# Designing a minibinder against a Planctomycetota endonuclease/exonuclease/phosphatase family protein

The target is an endonuclease/exonuclease/phosphatase family protein from Planctomycetota, or possibly one domain of it. Its site consists mostly of loops, where arginine and lysine side chains lie among leucines and aromatic rings.

Target sequence: MRFRLMTYNIHKAIGVDRKFAPERIVAVLEEHDADIVLLQEVDRGHPRSDHLDLASYLGRELKYHYRAVGMNVVMKTGRYGNATLSRFPIGRQRNIDLTIGGRKRRGAQHTRIHLTDAARRHYYLDVFNVHLSLLAGLRRTQVQRLLTCPDMAALDESDACVVAGDTNDWRGLLRRQLAPAGFSCATTRRPGSKWAIRSYPSFAPTGGLDRVFCRGPLQRLSAHAGRSRVARVASDHLPVIVDFEIEPHRAADHDP

Starting minibinder, 63 residues long: RLYIFEFEVDPEEFGIKDENLEAYLIVFIYIDDDDDNYLRYFLVKFYNKKTGKYKYRRLFDEL

Predicted starting complex, target first:
């Protein structure tokens, strides 16, 4: 089965021109038509975003019927965090706290997505939507916590699994940390390259901060950054898109 | 080619909870045609809105 996954730090729908314009995020999502969308910096109820619940707004505008929301940052006047939008049912969902000490609040959102192909075969995809810290030492701790959490510990190498989002990994250090756990980076510029697709800043991409790591019966078919005129303005990050092929699972081996 | 970027970041990334402080990440990236990113150098600039003073910190391998 083939499916499309996107990761996109939407910067509260505030563009590089400092304008709140959620319709530009709709345009970018519509342009790529992904089956699964991993969003970071998603506002809910904050005045800077006209008190909008962005995850609900985007889900309705683009008919993503299945949504998981993790509002891990609490402010005086609102919240923000991660959201996963899906065209396929979300069975299990949990927000994993990645906050280190008194530092900025960070999180991962685990979702189990039930994929069904045209032949009515069933596939389970475990997705960890992340927004990691700026400092490499904190990211190393956050990824270790993620790899040892109950949600990840319940999985093995036969389970299709994705760790993806805004990694803030300016130096590309996470690939080596994730490799012993069986993950490879799907967001390299070419298959087998060590160089990540550049996604930040959107107007002059020089950093590969937005990454997709995969494990299990997943094959990358393609990966690219969305570089349309709207995408260069709508957020300070570009969306990163991966087309995957997922192999059939034995349903008896993967009980919920 | 050498790129120099300045990005506003949350002071809480550095454990700072002072509403008078702003933080800016300064990134130096060398990119050539044969190798994408082979030199990265990072600073953080702290600006105090009350005093108008700046402080710089080298991040070395911290990012």
């Amino acid at each position: 089965m083939r499916f499309r996954l996107m990761t996109y730090n939407i910067h509260k729908a505030i563009g590089v021109d400092r304008k709140f314009a959620p319709e530009r995020i709709v345009a970018v999502l519509e342009e790529h038509d992904a089956d699964i969308v991993l969003l970071q910096e998603v506002d809910r109820g904050h005045p800077r975003s006209d008190h909008l619940d962005l995850a609900s707004y985007l889900g309705r505008e683009l008919k993503y019927h299945y949504r998981a929301v993790g509002m891990n940052v609490v402010m005086k006047t609102g919240r923000y965090g991660n959201a996963t939008l899906s065209r396929f049912p979300i069975g299990r969902q949990r927000n994993i706290d990645l906050t280190i000490g008194g530092r900025k609040r960070r999180g991962a959102q685990h979702t189990r997505i039930h994929l069904t192909d045209a032949a009515r075969r069933h596939y389970y995809l475990d997705v960890f939507n992340v927004h990691l810290s700026l400092l490499a030492g904190l990211r190393r701790t956050q990824v270790q916590r993620l790899l040892t959490c109950p949600d990840m510990a319940a999985l093995d190498e036969s389970d299709a699994c994705v760790v993806a989002g805004d990694t803030n990994d300016w130096r590309g250090l996470l690939r080596r940390q994730l490799a012993p756990a069986g993950f490879s980076c799907a967001t390299t510029r070419r298959p087998g390259s060590k160089w990540a697709i550049r996604s930040y800043p959107s107007f002059a991409p020089t950093g590969g901060l937005d990454r997709v790591f995969c494990r299990g019966p997943l094959q990358r078919l393609s990966a690219h950054a969305g570089r349309s005129r709207v995408a260069r303005v709508a957020s300070d990050h570009l969306p990163v898109i991966v087309d995957f092929e997922i192999e059939p699972h034995r349903a008896a081996d993967h009980d919920p | 080619r050498l790129y120099i970027f300045e990005f506003e970041v949350d002071p809480e990334e550095f454990g700072i909870k002072d509403e008078n402080l702003e933080a800016y990440l300064i990134v130096f990236i060398y990119i050539d045609d044969d190798d994408d990113n082979y030199l990265r150098y990072f600073l953080v600039k702290f600006y105090n809105k009350k005093t108008g003073k700046y402080k710089y910190r080298r991040l070395f391998d911290e990012l």

All structures and binding outcomes here are computational estimates, and none has been measured. Each trial mutates the running best, initially the starting binder, and is compared with it.

## The loop after the first strand

Trial 1 changes binder Val9 to Phe, and the result is expected to be a weaker binder. Valine rests against target Leu134, whereas the phenylalanine variant cannot be placed reliably on the target. The ring may be too bulky for this spot, and valine stays.

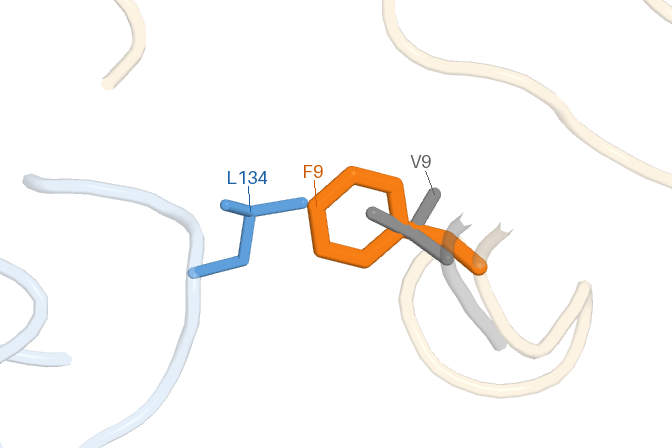
Val9 to Phe beside target Leu134, with the old side chain in gray, the new one in orange and the target in blue. These views use one predicted model apiece and draw its polar contacts as dashes; the text counts only contacts that most of the models share.

Trial 2, Glu12 to Arg, leaves predicted binding about the same and is not kept. Arginine still touches target Lys104 and adds target Arg103, but the backbone hydrogen bond to Lys104 disappears. Tolerance of a charge reversal suggests that this position does not need an acid.

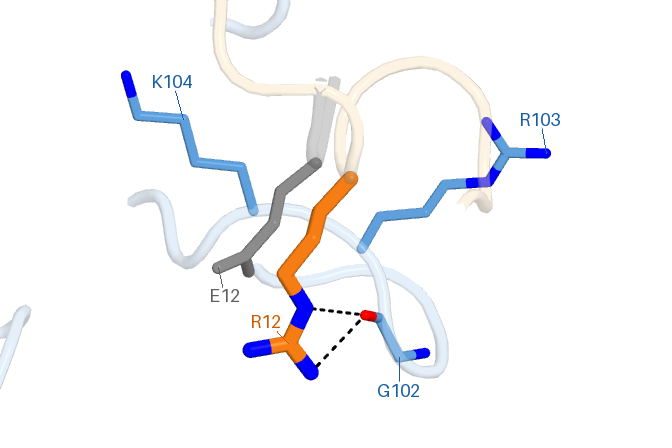
Glu12 to Arg, with target Gly102, Arg103 and Lys104.

Trial 3 makes the same swap next door, Glu13 to Arg, and weaker binding is expected. Glutamate forms a salt bridge with target Arg106 and a hydrogen bond to the backbone of target Leu134, while its own backbone bonds to target Arg103. The variant has no dependable bound structure, plausibly because arginine brings positive charge toward Arg106. The starting design remains the running best.

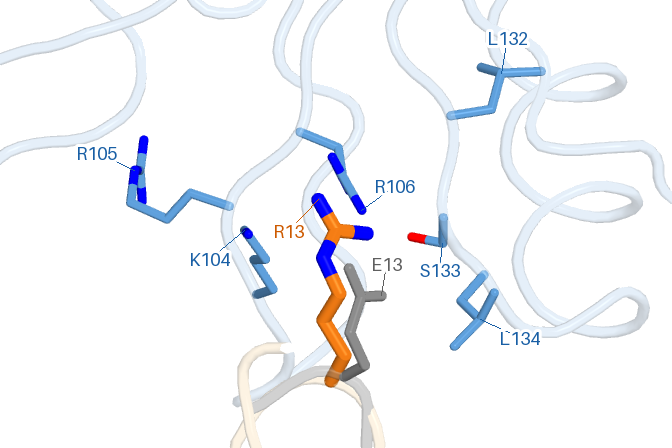
Glu13 to Arg, laid onto the earlier design's pose near target Lys104, Arg106 and Leu134.

## The strands and their flanking loops

In trial 4, Phe7 to Asp gives what is expected to be a stronger binder, and it becomes the running best. On the first strand, phenylalanine lies against target Trp170, Tyr200 and Pro201. Aspartate trades that packing for a hydrogen bond to Tyr200, despite sitting near the like charge of target Asp236. The polar bond may suit this spot, though the contacts do not fully explain the gain.

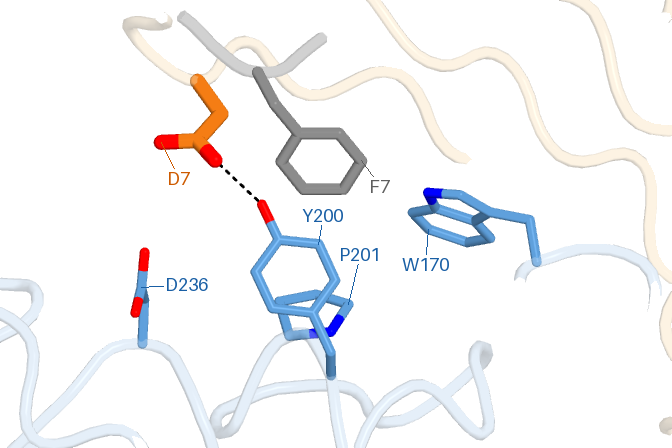
Phe7 to Asp among target Trp170, Tyr200, Pro201 and Asp236.

Trial 5 combines Asp33 to Glu, Asn37 to His and Leu63 to Met. This design is expected to bind more weakly and is set aside. Position 33 has no lasting target contact either way, histidine reaches target Ala204, and Met63 adds a backbone hydrogen bond to target Arg139. Meanwhile, binder Asp35 and Asp36 lose polar links to target Arg198 and Arg189, respectively. Those losses may outweigh the gains, but no single mutation can be blamed.

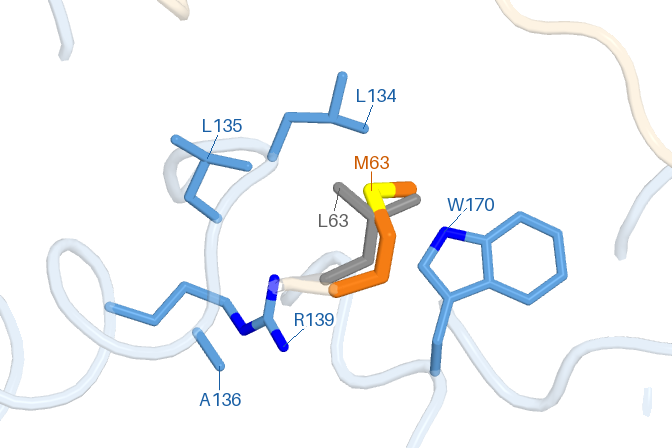
Leu63 to Met, with target Leu134, Arg139 and Trp170.

Trial 6 brings Glu12 to Leu, Asp36 to Asn and Leu39 to Pro, together predicted to make a stronger binder. Leu12 preserves the backbone bond to target Lys104. On the third strand, position 36 exchanges a salt bridge with target Arg189 for a hydrogen bond and packing with target Trp195, which binder Tyr38 now meets too. Pro39 only grazes target Trp170. Engaging Trp195 may be the benefit, although the mutations are not tested separately. All three carry forward.

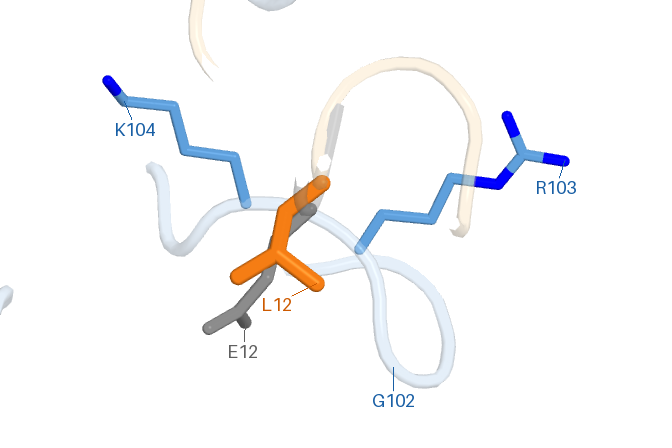
Glu12 to Leu alongside target Gly102, Arg103 and Lys104.

## Around target Leu134

Trial 7 changes Glu13 to Asn, and a far weaker binder is expected. No reliable bound arrangement emerges. Asparagine can form hydrogen bonds, but it is shorter and neutral, so it probably cannot replace glutamate's links to target Arg106 and the target backbone at Leu134. Together with trial 3, this suggests that losing glutamate is harmful even without added repulsion. Glu13 stays.

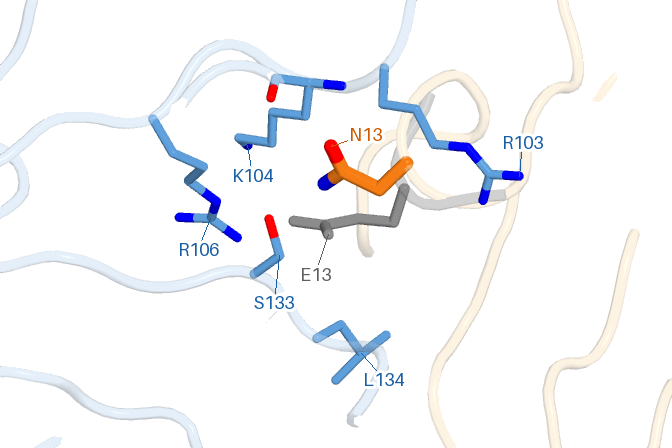
Glu13 to Asn, overlaid on the earlier design's pose with target Arg103, Arg106 and Leu134.

With Val9 to Leu in trial 8, the prediction is a weaker binder, so valine is retained. Both side chains touch target Leu134, but distant contacts shift: binder Asp35 loses a salt bridge to target Arg198, and binder Asn36 its hydrogen bond to target Trp195. Since both leucine and phenylalanine fare worse, a compact side chain may seat this loop best.

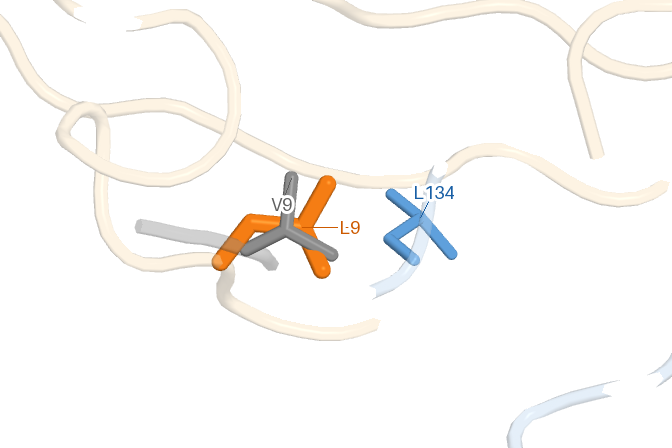
Val9 to Leu next to target Leu134.

## The sheet face and the loops beside it

Trial 9, Phe5 to Ile, is expected to yield a stronger binder and sets a new running best. Phenylalanine contacts target Trp170, Tyr200 and Pro201, while isoleucine keeps only the latter two. The contacts alone do not explain the improvement. Isoleucine branches close to the backbone, a shape that generally favors strands and may help here.

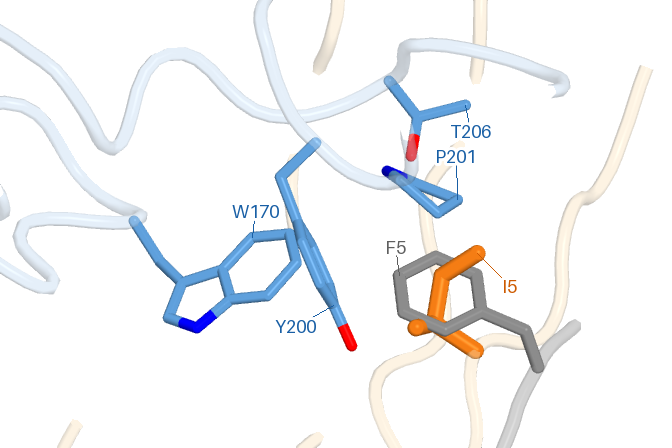
Phe5 to Ile, with target Trp170, Tyr200, Pro201 and Thr206.

Trial 10 takes Tyr38 to Arg, which is predicted to weaken binding and is dropped. Tyrosine lies against target Trp195, but arginine makes only glancing contact. The broad face of tryptophan seems to prefer a more hydrophobic neighbor to a flexible, charged one.

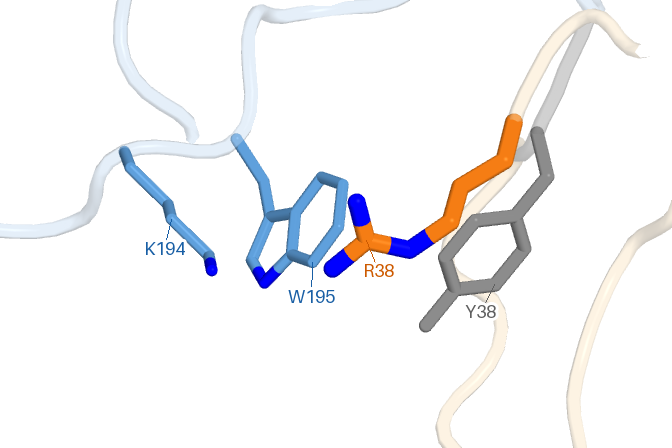
Tyr38 to Arg near target Lys194 and Trp195.

Trial 11 joins Leu12 to Lys, Glu13 to Ala and Asp35 to Ser. The outcome is expected to be a much weaker binder, and none is kept. Its placement on the target is uncertain. The mutations remove the acids that pair with target Arg106 and Arg198 and add positive charge beside target Lys104. Losing Glu13 is a likely contributor, given the earlier single mutations, but all three could matter.

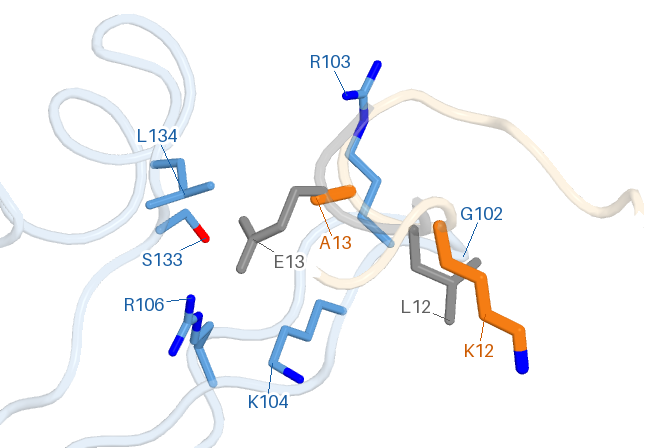
Glu13 to Ala and Leu12 to Lys, laid onto the earlier design's pose by target Lys104, Arg106 and Leu134.

In trial 12, Asn37 to Ile is predicted to produce a far weaker binder and is discarded. In the running best, this third-strand asparagine hydrogen bonds to target Arg189 and the backbone of target Thr206. Isoleucine touches target Arg198 and Thr206, but its side chain can make neither bond, and binder Tyr3 also loses contact with Thr206. Packing alone appears to be a poor substitute here.

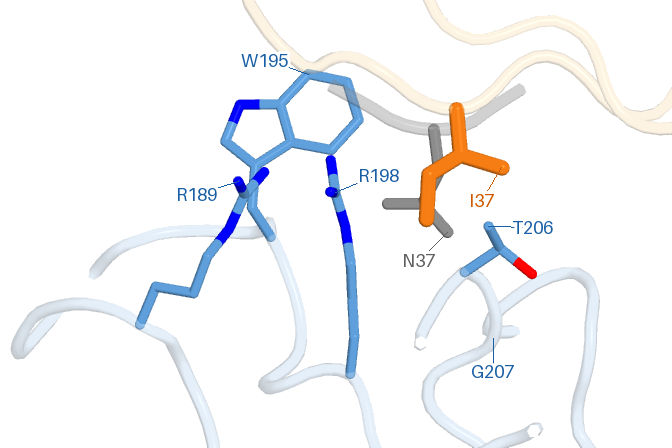
Asn37 to Ile among target Arg189, Trp195, Arg198 and Thr206.

Trial 13 combines Asn37 to Ile with Pro39 to Ile and Leu63 to Ile. A weaker binder is expected, leaving the running best unchanged. Ile37 again lacks the hydrogen bonds. Ile39 makes fuller contact with target Trp170, and the backbone bond at position 63 moves from target Arg139 to Arg171. The setback is smaller than in trial 12, so the two added mutations may jointly compensate in part.

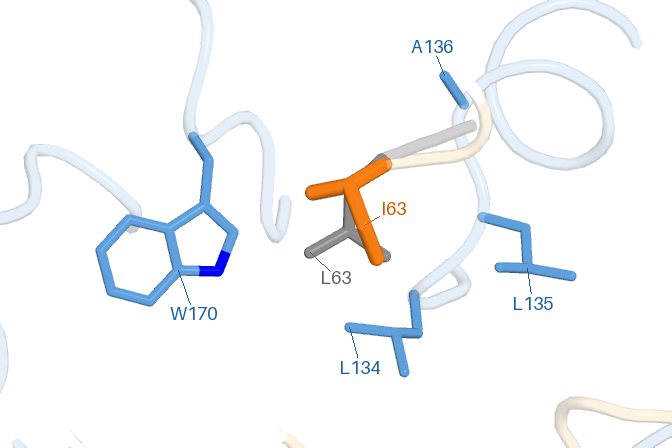
Leu63 to Ile, with target Leu134, Leu135, Ala136 and Trp170.

Trial 14 introduces Leu12 to Met, Glu13 to Lys and Leu25 to Arg, giving a design expected to be a much weaker binder. It has no trustworthy bound pose and is not kept. Lysine replaces the acid facing target Arg106, while arginine replaces a second-strand leucine that touches target Leu134. Charge repulsion and lost hydrophobic contact are both plausible causes, and this trial cannot separate them.

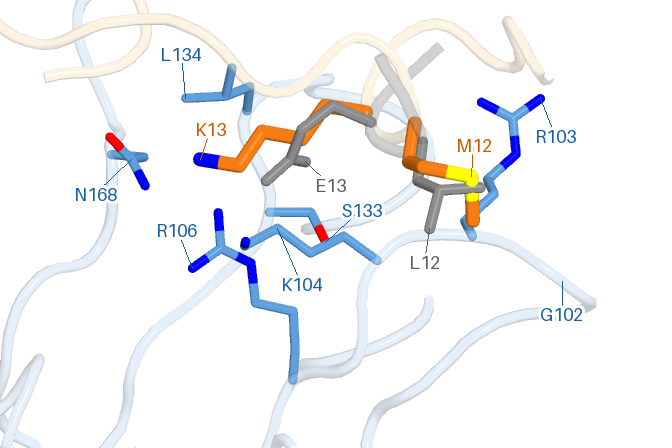
Glu13 to Lys and Leu12 to Met, overlaid on the earlier design's pose near target Lys104, Arg106 and Leu134.

## The third strand and the tail

Trial 15 changes Asn37 to His, and the design is expected to be a stronger binder, becoming the running best. Histidine gives up the bond to target Arg189 but rests against target Arg198 and Thr206 and hydrogen bonds to Thr206. It thus offers packing like isoleucine's along with a polar bond, which may explain the difference. In trial 5, with other mutations and an earlier background, it reaches only target Ala204, so context probably matters.

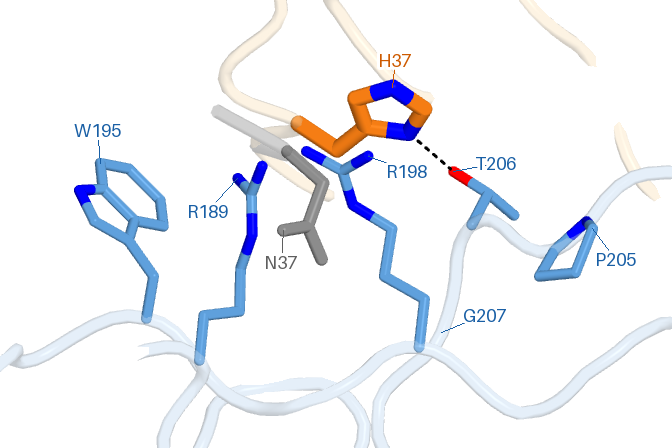
Asn37 to His, with target Arg189, Arg198, Pro205 and Thr206.

Trial 16 brings Tyr38 to Ile, Phe60 to Thr and Leu63 to Met. Stronger binding is predicted, and all three are kept. Ile38 maintains contact with target Trp195, and binder Asn36 regains its hydrogen bond to that residue. In the tail, Thr60 brushes target Arg171, where phenylalanine has no steady partner. Met63 keeps target Leu134 and the backbone bond to target Arg139 but leaves target Trp170. The credit belongs to the set, especially as Met63 also appears in the unsuccessful trial 5.

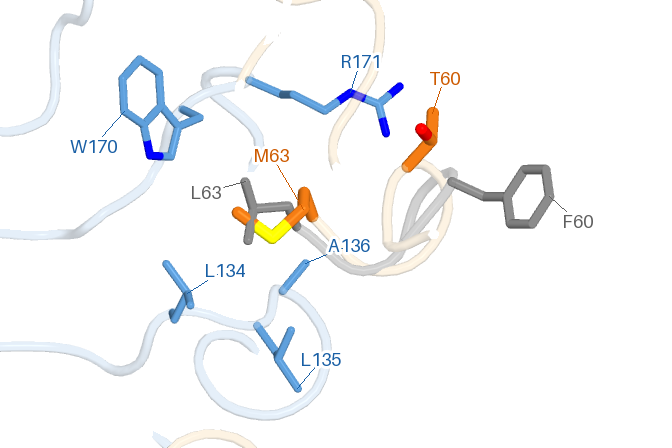
Leu63 to Met and Phe60 to Thr beside target Leu134, Trp170 and Arg171.

## The whole interface

The design from trial 16 is the overall best and is expected to be a far stronger binder than the start, with a confidently modelled interface. It carries Phe5 to Ile, Phe7 to Asp, Glu12 to Leu, Asp36 to Asn, Asn37 to His, Tyr38 to Ile, Leu39 to Pro, Phe60 to Thr and Leu63 to Met.

Final sequence: RLYIIEDEVDPLEFGIKDENLEAYLIVFIYIDDDDNHIPRYFLVKFYNKKTGKYKYRRLTDEM

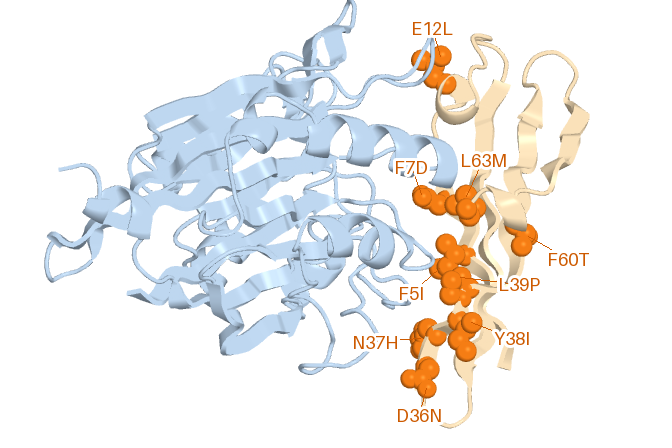
The final complex, with the target in pale blue, the binder in pale orange and side chains that differ from the start as orange spheres.

The predictions favor a binder loop anchored by Glu13, whose acid reaches target Arg106 and the backbone of target Leu134. Binder Asp10 pairs with target Lys104, while position 12 bonds to it through the backbone and seems more tolerant. Around target Leu134, the favored design places compact Val9 with hydrophobic Phe14 and Met63.

On the binder's strands, the predictions favor Ile5 and hydrogen-bonding Asp7 over phenylalanines beside target Tyr200, with binder Val27 and Phe42 covering target Trp170. Position 37 does best with a side chain that both packs and hydrogen bonds at target Thr206, as histidine does. Binder Asp35 complements target Arg198, and polar Asn36 and an uncharged, hydrophobic residue at 38 engage target Trp195.

The changes to avoid, according to these predictions, are replacing Glu13, enlarging Val9, putting a purely hydrophobic side chain at 37 and placing arginine at 38.